# Editing an antibody against a Conidiobolus homeodomain

The surface covered by this antibody runs from the end of one helix, through a loop bearing a proline and a phenylalanine, to a helical face rich in glutamine and arginine. It belongs to a homeobox-domain-containing protein from Conidiobolus coronatus.

Target sequence: MNGRLRSRSQSKSFLPRRKRVTTKQLQVLNEQFKKNPFPSIEQRSKLSDILDISAKSIQIWFQNKRQTIRNNY

Starting antibody Fv: VH: EVQLQQSGAELVKPGASVKISCKASGYTSPYDFMNWVKQSRGKSLEWIGYIYPKSDATNYNQRFKGKATLTVDKSSSTAYIQLNSLTSEDSAVYYCARLNIEQTMALDYWGQGTSVTVSS VL: DIVMTQTTSSLSASLGDRVTISCRASQDINNTLNWYQQKPDGTVKLLLYYTSNLASGVPSRFSGSGSGTDYSLTISNLEPEDIATYYCQQLLDVPMTFGGGTKLEIK

Modelled complex:
């Protein structure tokens, strides 16, 4: 099997990554983002309990999602 | 051009309620949030909360839970803030301001402000 | 809550001067820092967003810089219409918070 060339420029980063979310967890996060892209501390705590993801990781996920929207604009 | 027009000044007695309107005209986007900001005389700006018209989602600064209620009438592009059980500490200028999360991540258009004076 | 601090509450400068207004965040806000101008009549407008981007219609004599917790607004060639109070504001997360403001007067 030959090597693969990426279809777009390759991002080069050697940094720790967030733990992966499951497809189901991601679906919940995206639905919540559509309703409220700036969750309060209380809302993040509730999501943390529902999804079994730390409240801090949820906060960072929302921050990154908002940044992605701005970069794509 | 987006313009935000607020209702006029209010002079009210302690214990009363007031409802301030903020009518938006011009361009709107699905990511526009209507925010409300309080400024007491000689003091800084303080965020009250926002309402997201597309979903009616609200988010309140904890300091204003129970004091302020944010609503929107989508058909008239008008947002409202209702302030309850007014005291002299509620005397302030109240601004509406649009949050644009697509480009600026800032309050890029502001209403002219509505003065609320709660009589001593 | 993220606390925004503007240690200089008021400033007096001459026409033509270059002034710098400082703003410090209680934590790293990843450049999600905005500046607003409030004129004496109470009207408020966005000056700068995301640290250094000029809002529409803002003269190029306004500029912004900073990163992490430390940010600044610079006004070069001060003009009479620059009499105002300047507020920094973070939007890394809610509640969004403002600095205490820096009132600029021209002597």
């Amino acid at each position: 099997m030959n090597g693969r060339l990426r279809s777009r420029s390759q991002s080069k980063s050697f940094l720790p990554r967030r733990k992966r979310v499951t497809t189901k967890q991601l679906q919940v996060l995206n639905e919540q983002f559509k309703k409220n892209p700036f969750p309060s501390i209380e809302q993040r705590s509730k999501l943390s309990d529902i999804l079994d993801i730390s409240a801090k990781s949820i906060q960072i996920w929302f921050q990154n999602k908002r940044q992605t929207i701005r970069n794509n604009y | 051009e987006v313009q935000l027009q607020q209702s006029g000044a209010e002079l009210v007695k302690p214990g009363a309620s007031v409802k301030i309107s903020c009518k938006a005209s011009g361009y709107t986007s699905p990511y526009d949030f209507m925010n409300w900001v309080k400024q007491s005389r000689g003091k800084s700006l303080e965020w009250i909360g926002y309402i997201y018209p597309k979903s009616d989602a609200t988010n309140y600064n904890q300091r204003f839970k129970g004091k302020a209620t944010l609503t929107v009438d989508k058909s008239s592009s008008t947002a409202y803030i209702q302030l309850n059980s007014l005291t002299s500490e509620d005397s302030a200028v109240y601004y509406c301001a649009r949050l644009n999360i697509e480009q600026t991540m800032a309050l890029d258009y502001w209403g002219q402000g509505t003065s609320v004076t709660v009589s001593s | 809550d993220i606390v925004m601090t503007q240690t200089t509450s008021s400033l007096s400068a001459s026409l033509g001067d270059r002034v710098t207004i400082s703003c410090r965040a209680s934590q790293d806000i990843n450049n999600t820092l905005n500046w607003y101008q409030q004129k004496p009549d109470g009207t408020v407008k966005l000056l700068l967003y995301y640290t250094s981007n000029l809002a529409s219609g803002v003269p190029s004599r306004f500029s912004g810089s900073g990163s992490g917790t430390d940010y600044s607004l610079t006004i070069s060639n001060l003009e009479p219409e620059d009499i105002a109070t300047y507020y920094c504001q973070q939007l890394l997360d809610v509640p969004m918070t403002f600095g205490g403001g820096t009132k600029l007067e021209i002597k």

Numbering runs sequentially along each chain, without a standard antibody scheme. Every structure and every change in binding described here comes from computer prediction, not from laboratory measurement. Each variant is built on, and compared with, the working design, meaning the best one so far.

## The central loop and neighboring helices

The first variant combines heavy-chain Tyr50Phe with light-chain Leu92His. The tyrosine lies against the target's Phe38 and hydrogen-bonds to its backbone and to Asn36. The leucine rests on the target's Gln63, and its backbone bonds to Arg66. Together the edits are predicted to weaken binding. The complex cannot be modelled reliably, so the loss of the tyrosine's hydroxyl is only one possible cause.

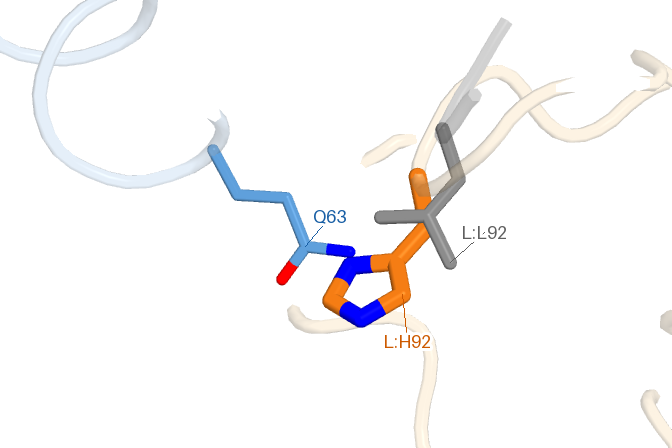
Light-chain Leu92His beside the target's Gln63, with the old side chain gray, the new one orange and target residues blue. In every panel, a dashed line is a polar contact in that particular model; only those that persist from model to model count as bonds in the text.

Light-chain Leu91Asn and Asp93Val come next. Leu91 touches the target's Phe38, while Asp93 forms salt bridges with its Arg44 and Arg66 and a hydrogen bond with Gln59. This pair is expected to hurt. Again there is no trustworthy structure, though a polar group beside an aromatic ring and a greasy one among arginines are both plausible mismatches.

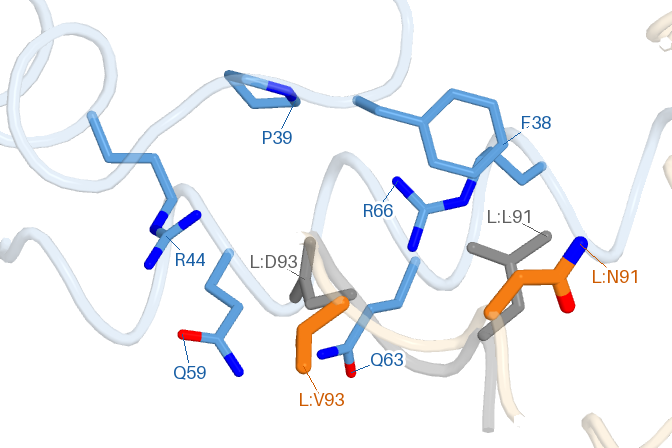
Light-chain Leu91Asn and Asp93Val near the target's Phe38, Arg44, Gln59 and Arg66.

Light-chain Leu92Gln and Asp93Gln replace the leucine on the target's Gln63 and the aspartate paired with its arginines. The variant is predicted to destabilize the complex severely. Its placement on the target is uncertain, and the effects of the two glutamines cannot be separated.

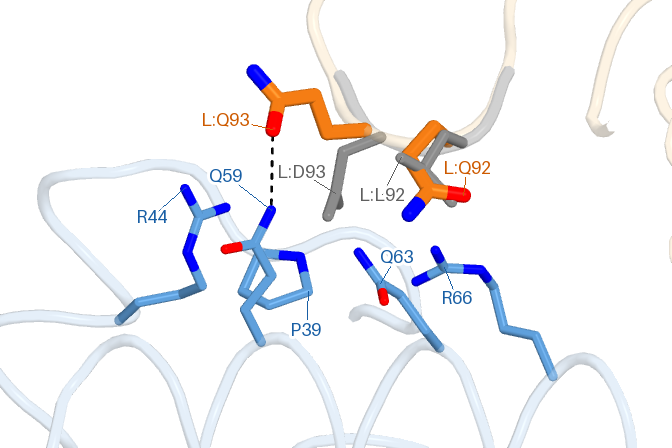
Light-chain Leu92Gln and Asp93Gln near the target's Arg44, Gln59, Gln63 and Arg66.

Heavy-chain Phe33Leu changes a CDR-H1 residue that sits on the target's Pro37. It comes with light-chain Thr32Asp, at a CDR-L1 position with no consistent contact. These edits are predicted to strengthen binding, and both enter the working design. The leucine reaches the target's Pro37 and Phe38, the aspartate hydrogen-bonds to its Gln63, and light-chain Val94 moves from Phe38 to Ser40. A better nonpolar fit, the added hydrogen bond, or both could account for the gain.

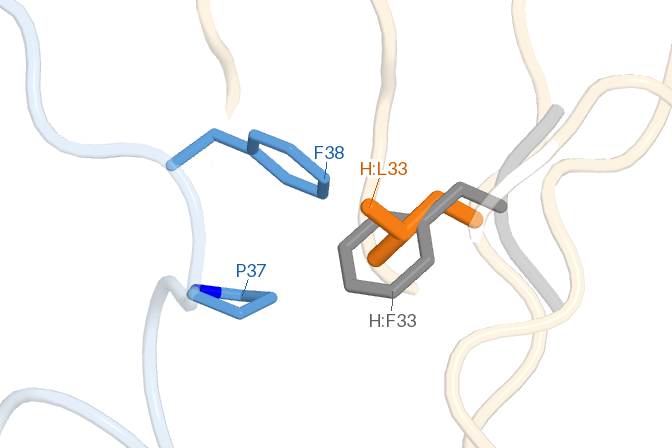
Heavy-chain Phe33Leu beside the target's Pro37 and Phe38.

## The glutamine and arginine face

Light-chain Asp93Arg reverses the charge of the residue that forms a salt bridge with the target's Arg44. It is expected to hurt badly. No dependable arrangement emerges, but a long, positive side chain would probably be repelled or crowded so close to that arginine.

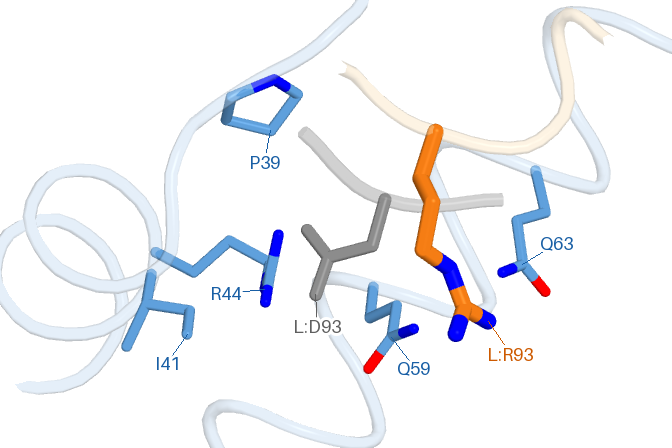
Light-chain Asp93Arg near the target's Arg44, Gln59 and Gln63.

Light-chain Asn30Ser shortens a residue that lies along the target's Gln63 and hydrogen-bonds to it. The edit is predicted to weaken binding. Serine keeps no lasting contact, and a new salt bridge from light-chain Asp32 to the target's Arg70 does not make up the difference. Asparagine's amide seems to have the reach that serine's hydroxyl lacks.

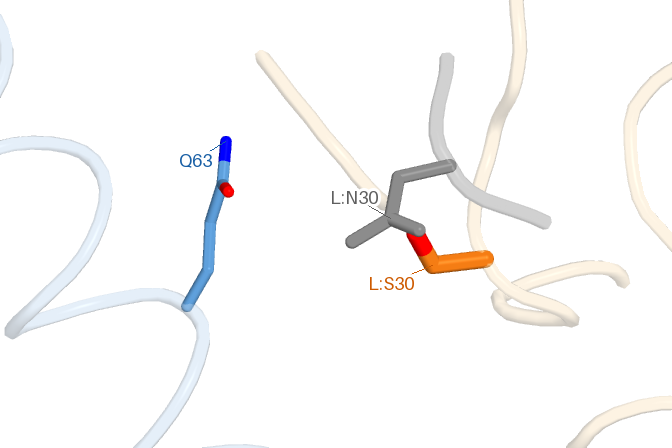
Light-chain Asn30Ser beside the target's Gln63.

In CDR-H3, heavy-chain Met105Leu alters a side chain touching the target's Phe38, Arg66 and Arg70. This edit is predicted to stabilize the complex and is carried forward. Leucine keeps both arginines and trades Phe38 for the target's Gln67, while light-chain Asp93 regains its hydrogen bond to Gln59. Arginine and glutamine have nonpolar stems beneath their polar tips, and a branched, less flexible leucine may settle against them better than methionine.

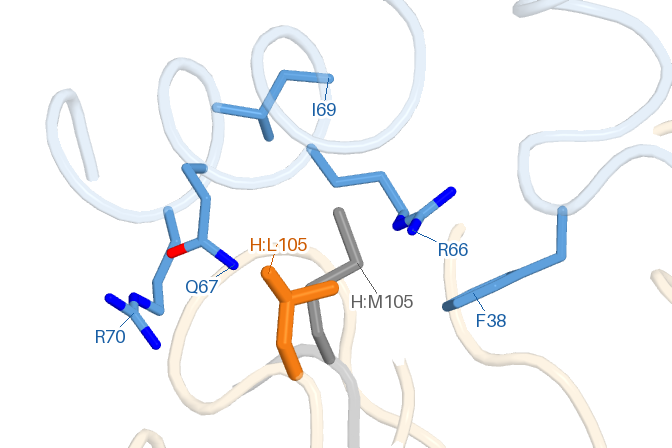
Heavy-chain Met105Leu among the target's Phe38, Arg66, Gln67 and Arg70.

Light-chain Leu91Arg replaces a residue that touches the target's Phe38 and bonds through its backbone to Arg66. Binding is predicted to weaken sharply. The new arginine still meets Phe38 and adds a hydrogen bond to the target's Gln67, but it brings positive charge close to Arg66 and the backbone bond disappears. Repulsion likely outweighs the added bond, and the earlier asparagine variant also fits a preference for a nonpolar residue here.

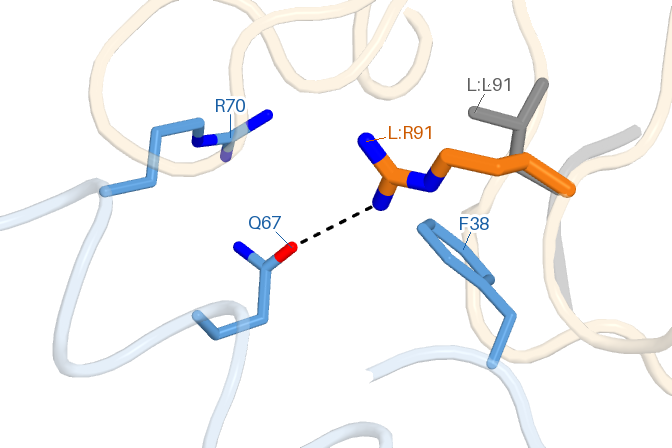
Light-chain Leu91Arg near the target's Phe38, Gln67 and Arg70.

## Contacts on either side of Phe38

Heavy-chain Tyr50Asp removes the ring and hydroxyl that engage the target's Asn36 and Phe38. Its companion, heavy-chain Ile101Pro, changes a residue that only grazes the target's Phe38, Arg66, Ile69 and Arg70. The combination is predicted to destabilize the complex. The aspartate loses touch with the target, and the antibody shifts, bringing the proline and heavy-chain Tyr31 and Tyr52 against the target's Lys34. Losing the tyrosine's hold on the loop or stiffening CDR-H3 could each cause that movement.

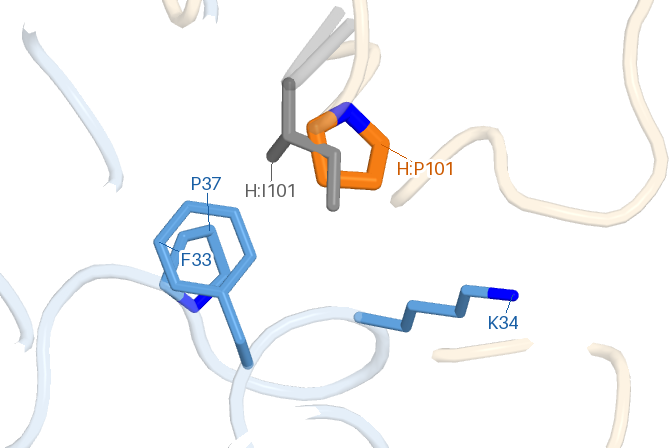
Heavy-chain Ile101Pro near the target's Phe33, Lys34 and Pro37, with the old binder laid onto the new pose.

Light-chain Leu92His now appears alone. In the working design, this leucine lies across the target's Gln59 and Gln63, with a backbone bond to Arg66. The edit is expected to hurt considerably. Histidine hydrogen-bonds to Gln63, but the Gln59 and Arg66 contacts go, as do the bonds from light-chain Asn30 and Asp32 to Gln63. A polar newcomer apparently disrupts an existing network, which could also apply to the earlier variants with histidine or glutamine here.

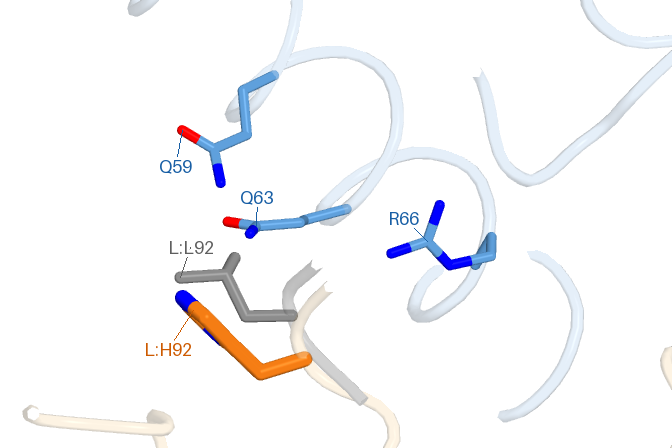
Light-chain Leu92His beside the target's Gln59, Gln63 and Arg66.

Heavy-chain Gln103Asn shortens a residue resting on the target's Tyr73, and light-chain Asp32Lys replaces a hydrogen-bond partner of its Gln63. A large loss of binding is predicted. The asparagine only brushes the target's Arg70 and Tyr73, the lysine scarcely meets Gln67, and light-chain Asn30 loses its bond to Gln63. Reduced reach and positive charge near an arginine-rich helix may both contribute.

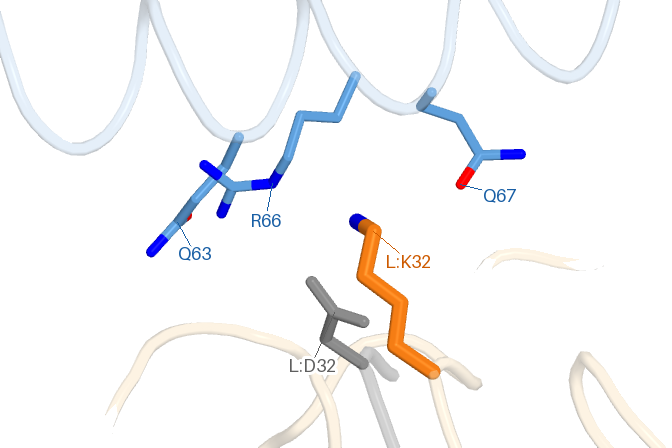
Light-chain Asp32Lys near the target's Gln63, Arg66 and Gln67.

In CDR-H2, heavy-chain Ser55Pro changes a residue that touches the target's Lys35 and hydrogen-bonds to its backbone. It is predicted to destabilize the complex. Proline makes no persistent contact, and heavy-chain Ala57 comes away from the target's Asn36. With neither a hydroxyl nor a backbone NH, proline cannot donate a hydrogen bond, and its ring may also distort the turn.

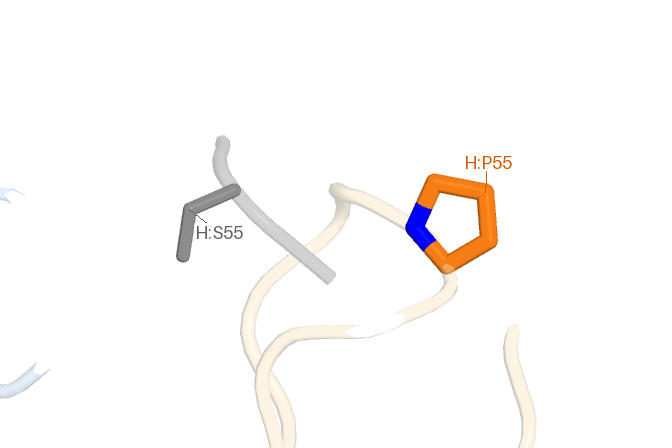
Heavy-chain Ser55Pro, with the old binder laid onto the new pose and no target residue near enough to be drawn.

## Around Arg44 and Arg70

Light-chain Tyr50Glu replaces a ring lying on the target's Gln67 and Arg70, while light-chain Asp93Met removes the partner of its Arg44 and Gln59. The pair is predicted to weaken binding greatly. Glutamate forms a salt bridge with Arg70 but leaves Gln67, and methionine merely rests against Gln59. The new charge pair does not rescue the variant, perhaps because the ring's broad contact matters more or because methionine fits poorly.

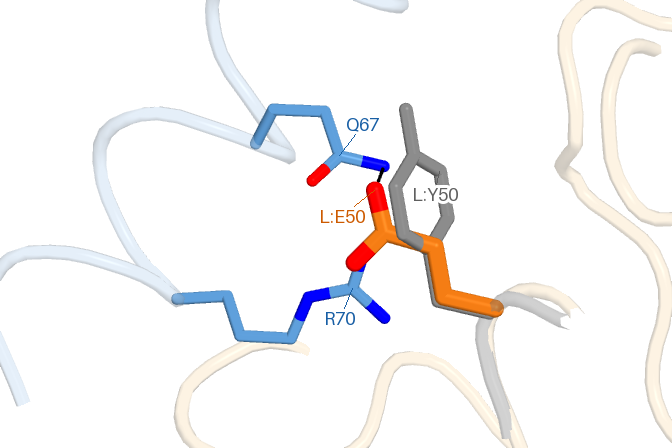
Light-chain Tyr50Glu beside the target's Gln67 and Arg70.

Light-chain Tyr49Trp enlarges a framework residue that just skims the target's Arg70. With it, light-chain Asp93Gly deletes the side chain that bonds to the target's Arg44 and Gln59. Predicted binding is essentially unchanged, and the working design stays as it is. Tryptophan settles against Arg70, while glycine hardly touches Gln59. The larger ring may offset the lost bonds, or those bonds may matter less than they appear to. Other replacements for Asp93 may therefore have suffered from what they introduced as well as what they removed.

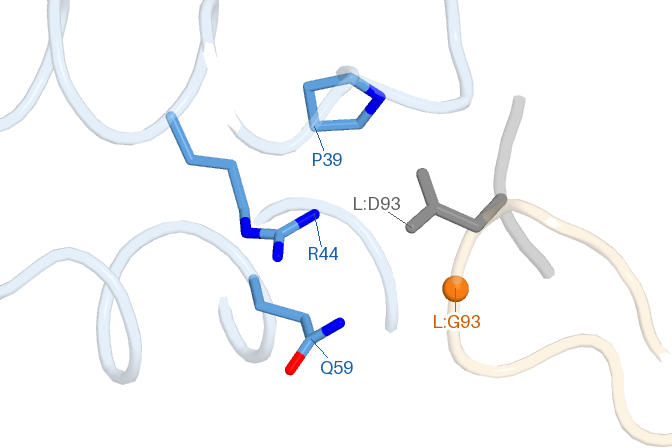
Light-chain Asp93Gly near the target's Pro39, Arg44 and Gln59.

## The heavy chain at Pro37 and Tyr73

Heavy-chain Leu33Val trims the residue touching the target's Pro37 and Phe38, and heavy-chain Glu102Tyr replaces one lying against its Tyr73. These edits are expected to hurt. Valine falls out of contact, and the new tyrosine meets the target's Ile69 instead of Tyr73. Valine is probably too short, although the tyrosine may share responsibility.

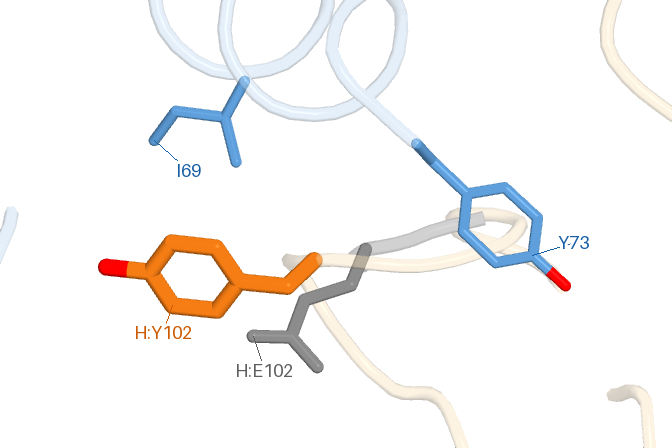
Heavy-chain Glu102Tyr near the target's Ile69 and Tyr73.

Heavy-chain Tyr52Phe takes the hydroxyl from a ring beside the target's Lys35 and Pro37. Heavy-chain Leu99Thr shrinks a residue touching its Phe38. The prediction is for a less stable complex. Phenylalanine retains only Lys35, threonine has no regular contact, and heavy-chain Leu33 also loses Phe38. Thinner nonpolar cover over the target's loop is a likely explanation.

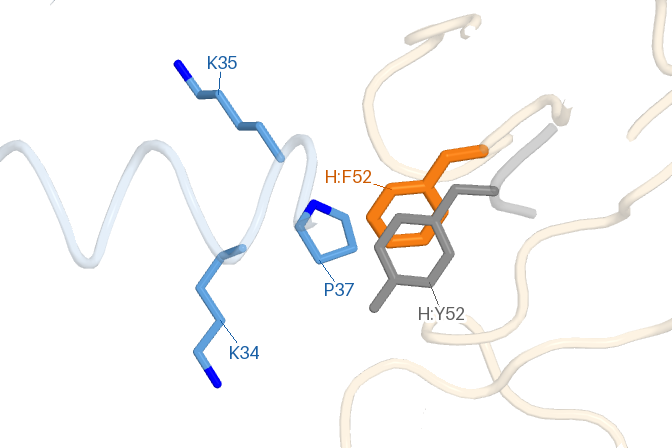
Heavy-chain Tyr52Phe near the target's Lys34, Lys35 and Pro37.

Heavy-chain Pro53Leu changes a CDR-H2 residue that stays clear of the target, while heavy-chain Glu102Gln neutralizes the residue on the target's Tyr73. Together they are expected to help, and both are kept. The leucine remains out of contact, glutamine spans the target's Ile69 and Tyr73, and heavy-chain Ile101 returns to Pro37. A neutral amide may suit this fairly nonpolar patch better than a carboxylate. The contacts reveal no role for the leucine, though it could affect the shape of its loop.

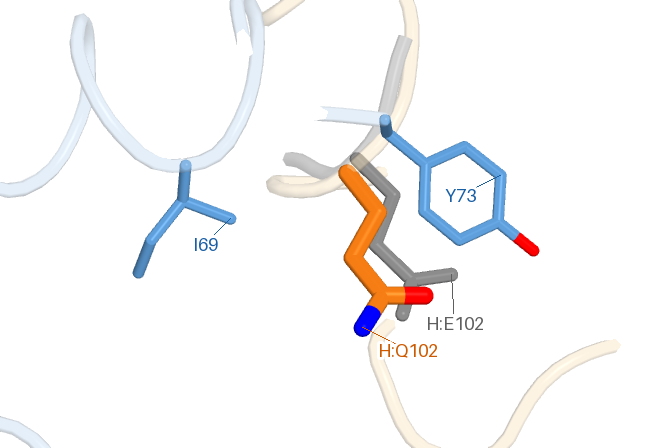
Heavy-chain Glu102Gln beside the target's Ile69 and Tyr73.

## The assembled interface

That variant is the best overall. It carries heavy-chain Phe33Leu, Pro53Leu, Glu102Gln and Met105Leu, plus light-chain Thr32Asp. Its interface is modelled with confidence, and it is predicted to bind far more strongly than the starting antibody.

Final design: VH: EVQLQQSGAELVKPGASVKISCKASGYTSPYDLMNWVKQSRGKSLEWIGYIYLKSDATNYNQRFKGKATLTVDKSSSTAYIQLNSLTSEDSAVYYCARLNIQQTLALDYWGQGTSVTVSS VL: DIVMTQTTSSLSASLGDRVTISCRASQDINNDLNWYQQKPDGTVKLLLYYTSNLASGVPSRFSGSGSGTDYSLTISNLEPEDIATYYCQQLLDVPMTFGGGTKLEIK

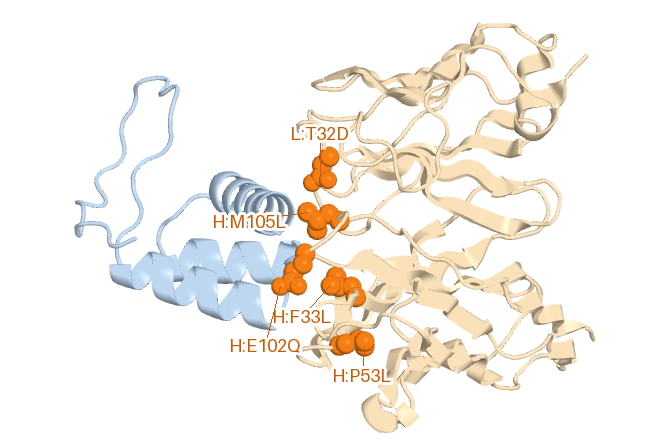
The whole final complex, with the target pale blue, the binder pale orange and side chains that differ from the start as orange spheres.

At the target's Pro37 and Phe38, the predictions favor nonpolar cover with enough reach, supplied by heavy-chain Leu33 and Leu99 and light-chain Leu91. Along the same stretch, they favor keeping heavy-chain Tyr50 and Ser55, which hydrogen-bond to the target's backbone, and the ring of heavy-chain Tyr52. Much of this evidence comes from paired edits, so individual contributions remain uncertain.

On the helical face, the target's Gln63 is best served by hydrogen bonds from light-chain Asn30 and Asp32, with light-chain Leu92 alongside. Its Arg66, Gln67 and Arg70 suit heavy-chain Leu105, with light-chain Tyr50 adding an aromatic surface. Its Ile69 and Tyr73 accommodate the glutamines at heavy-chain positions 102 and 103. Aspartate at light-chain 93 complements the target's Arg44, although glycine is tolerated there when paired with light-chain Trp49.

The predictions argue against positive charge near the target's arginines, proline at heavy-chain 55, and shortened side chains that lose their reach. They also disfavor gaining a hydrogen bond or salt bridge at the expense of the contacts already around it.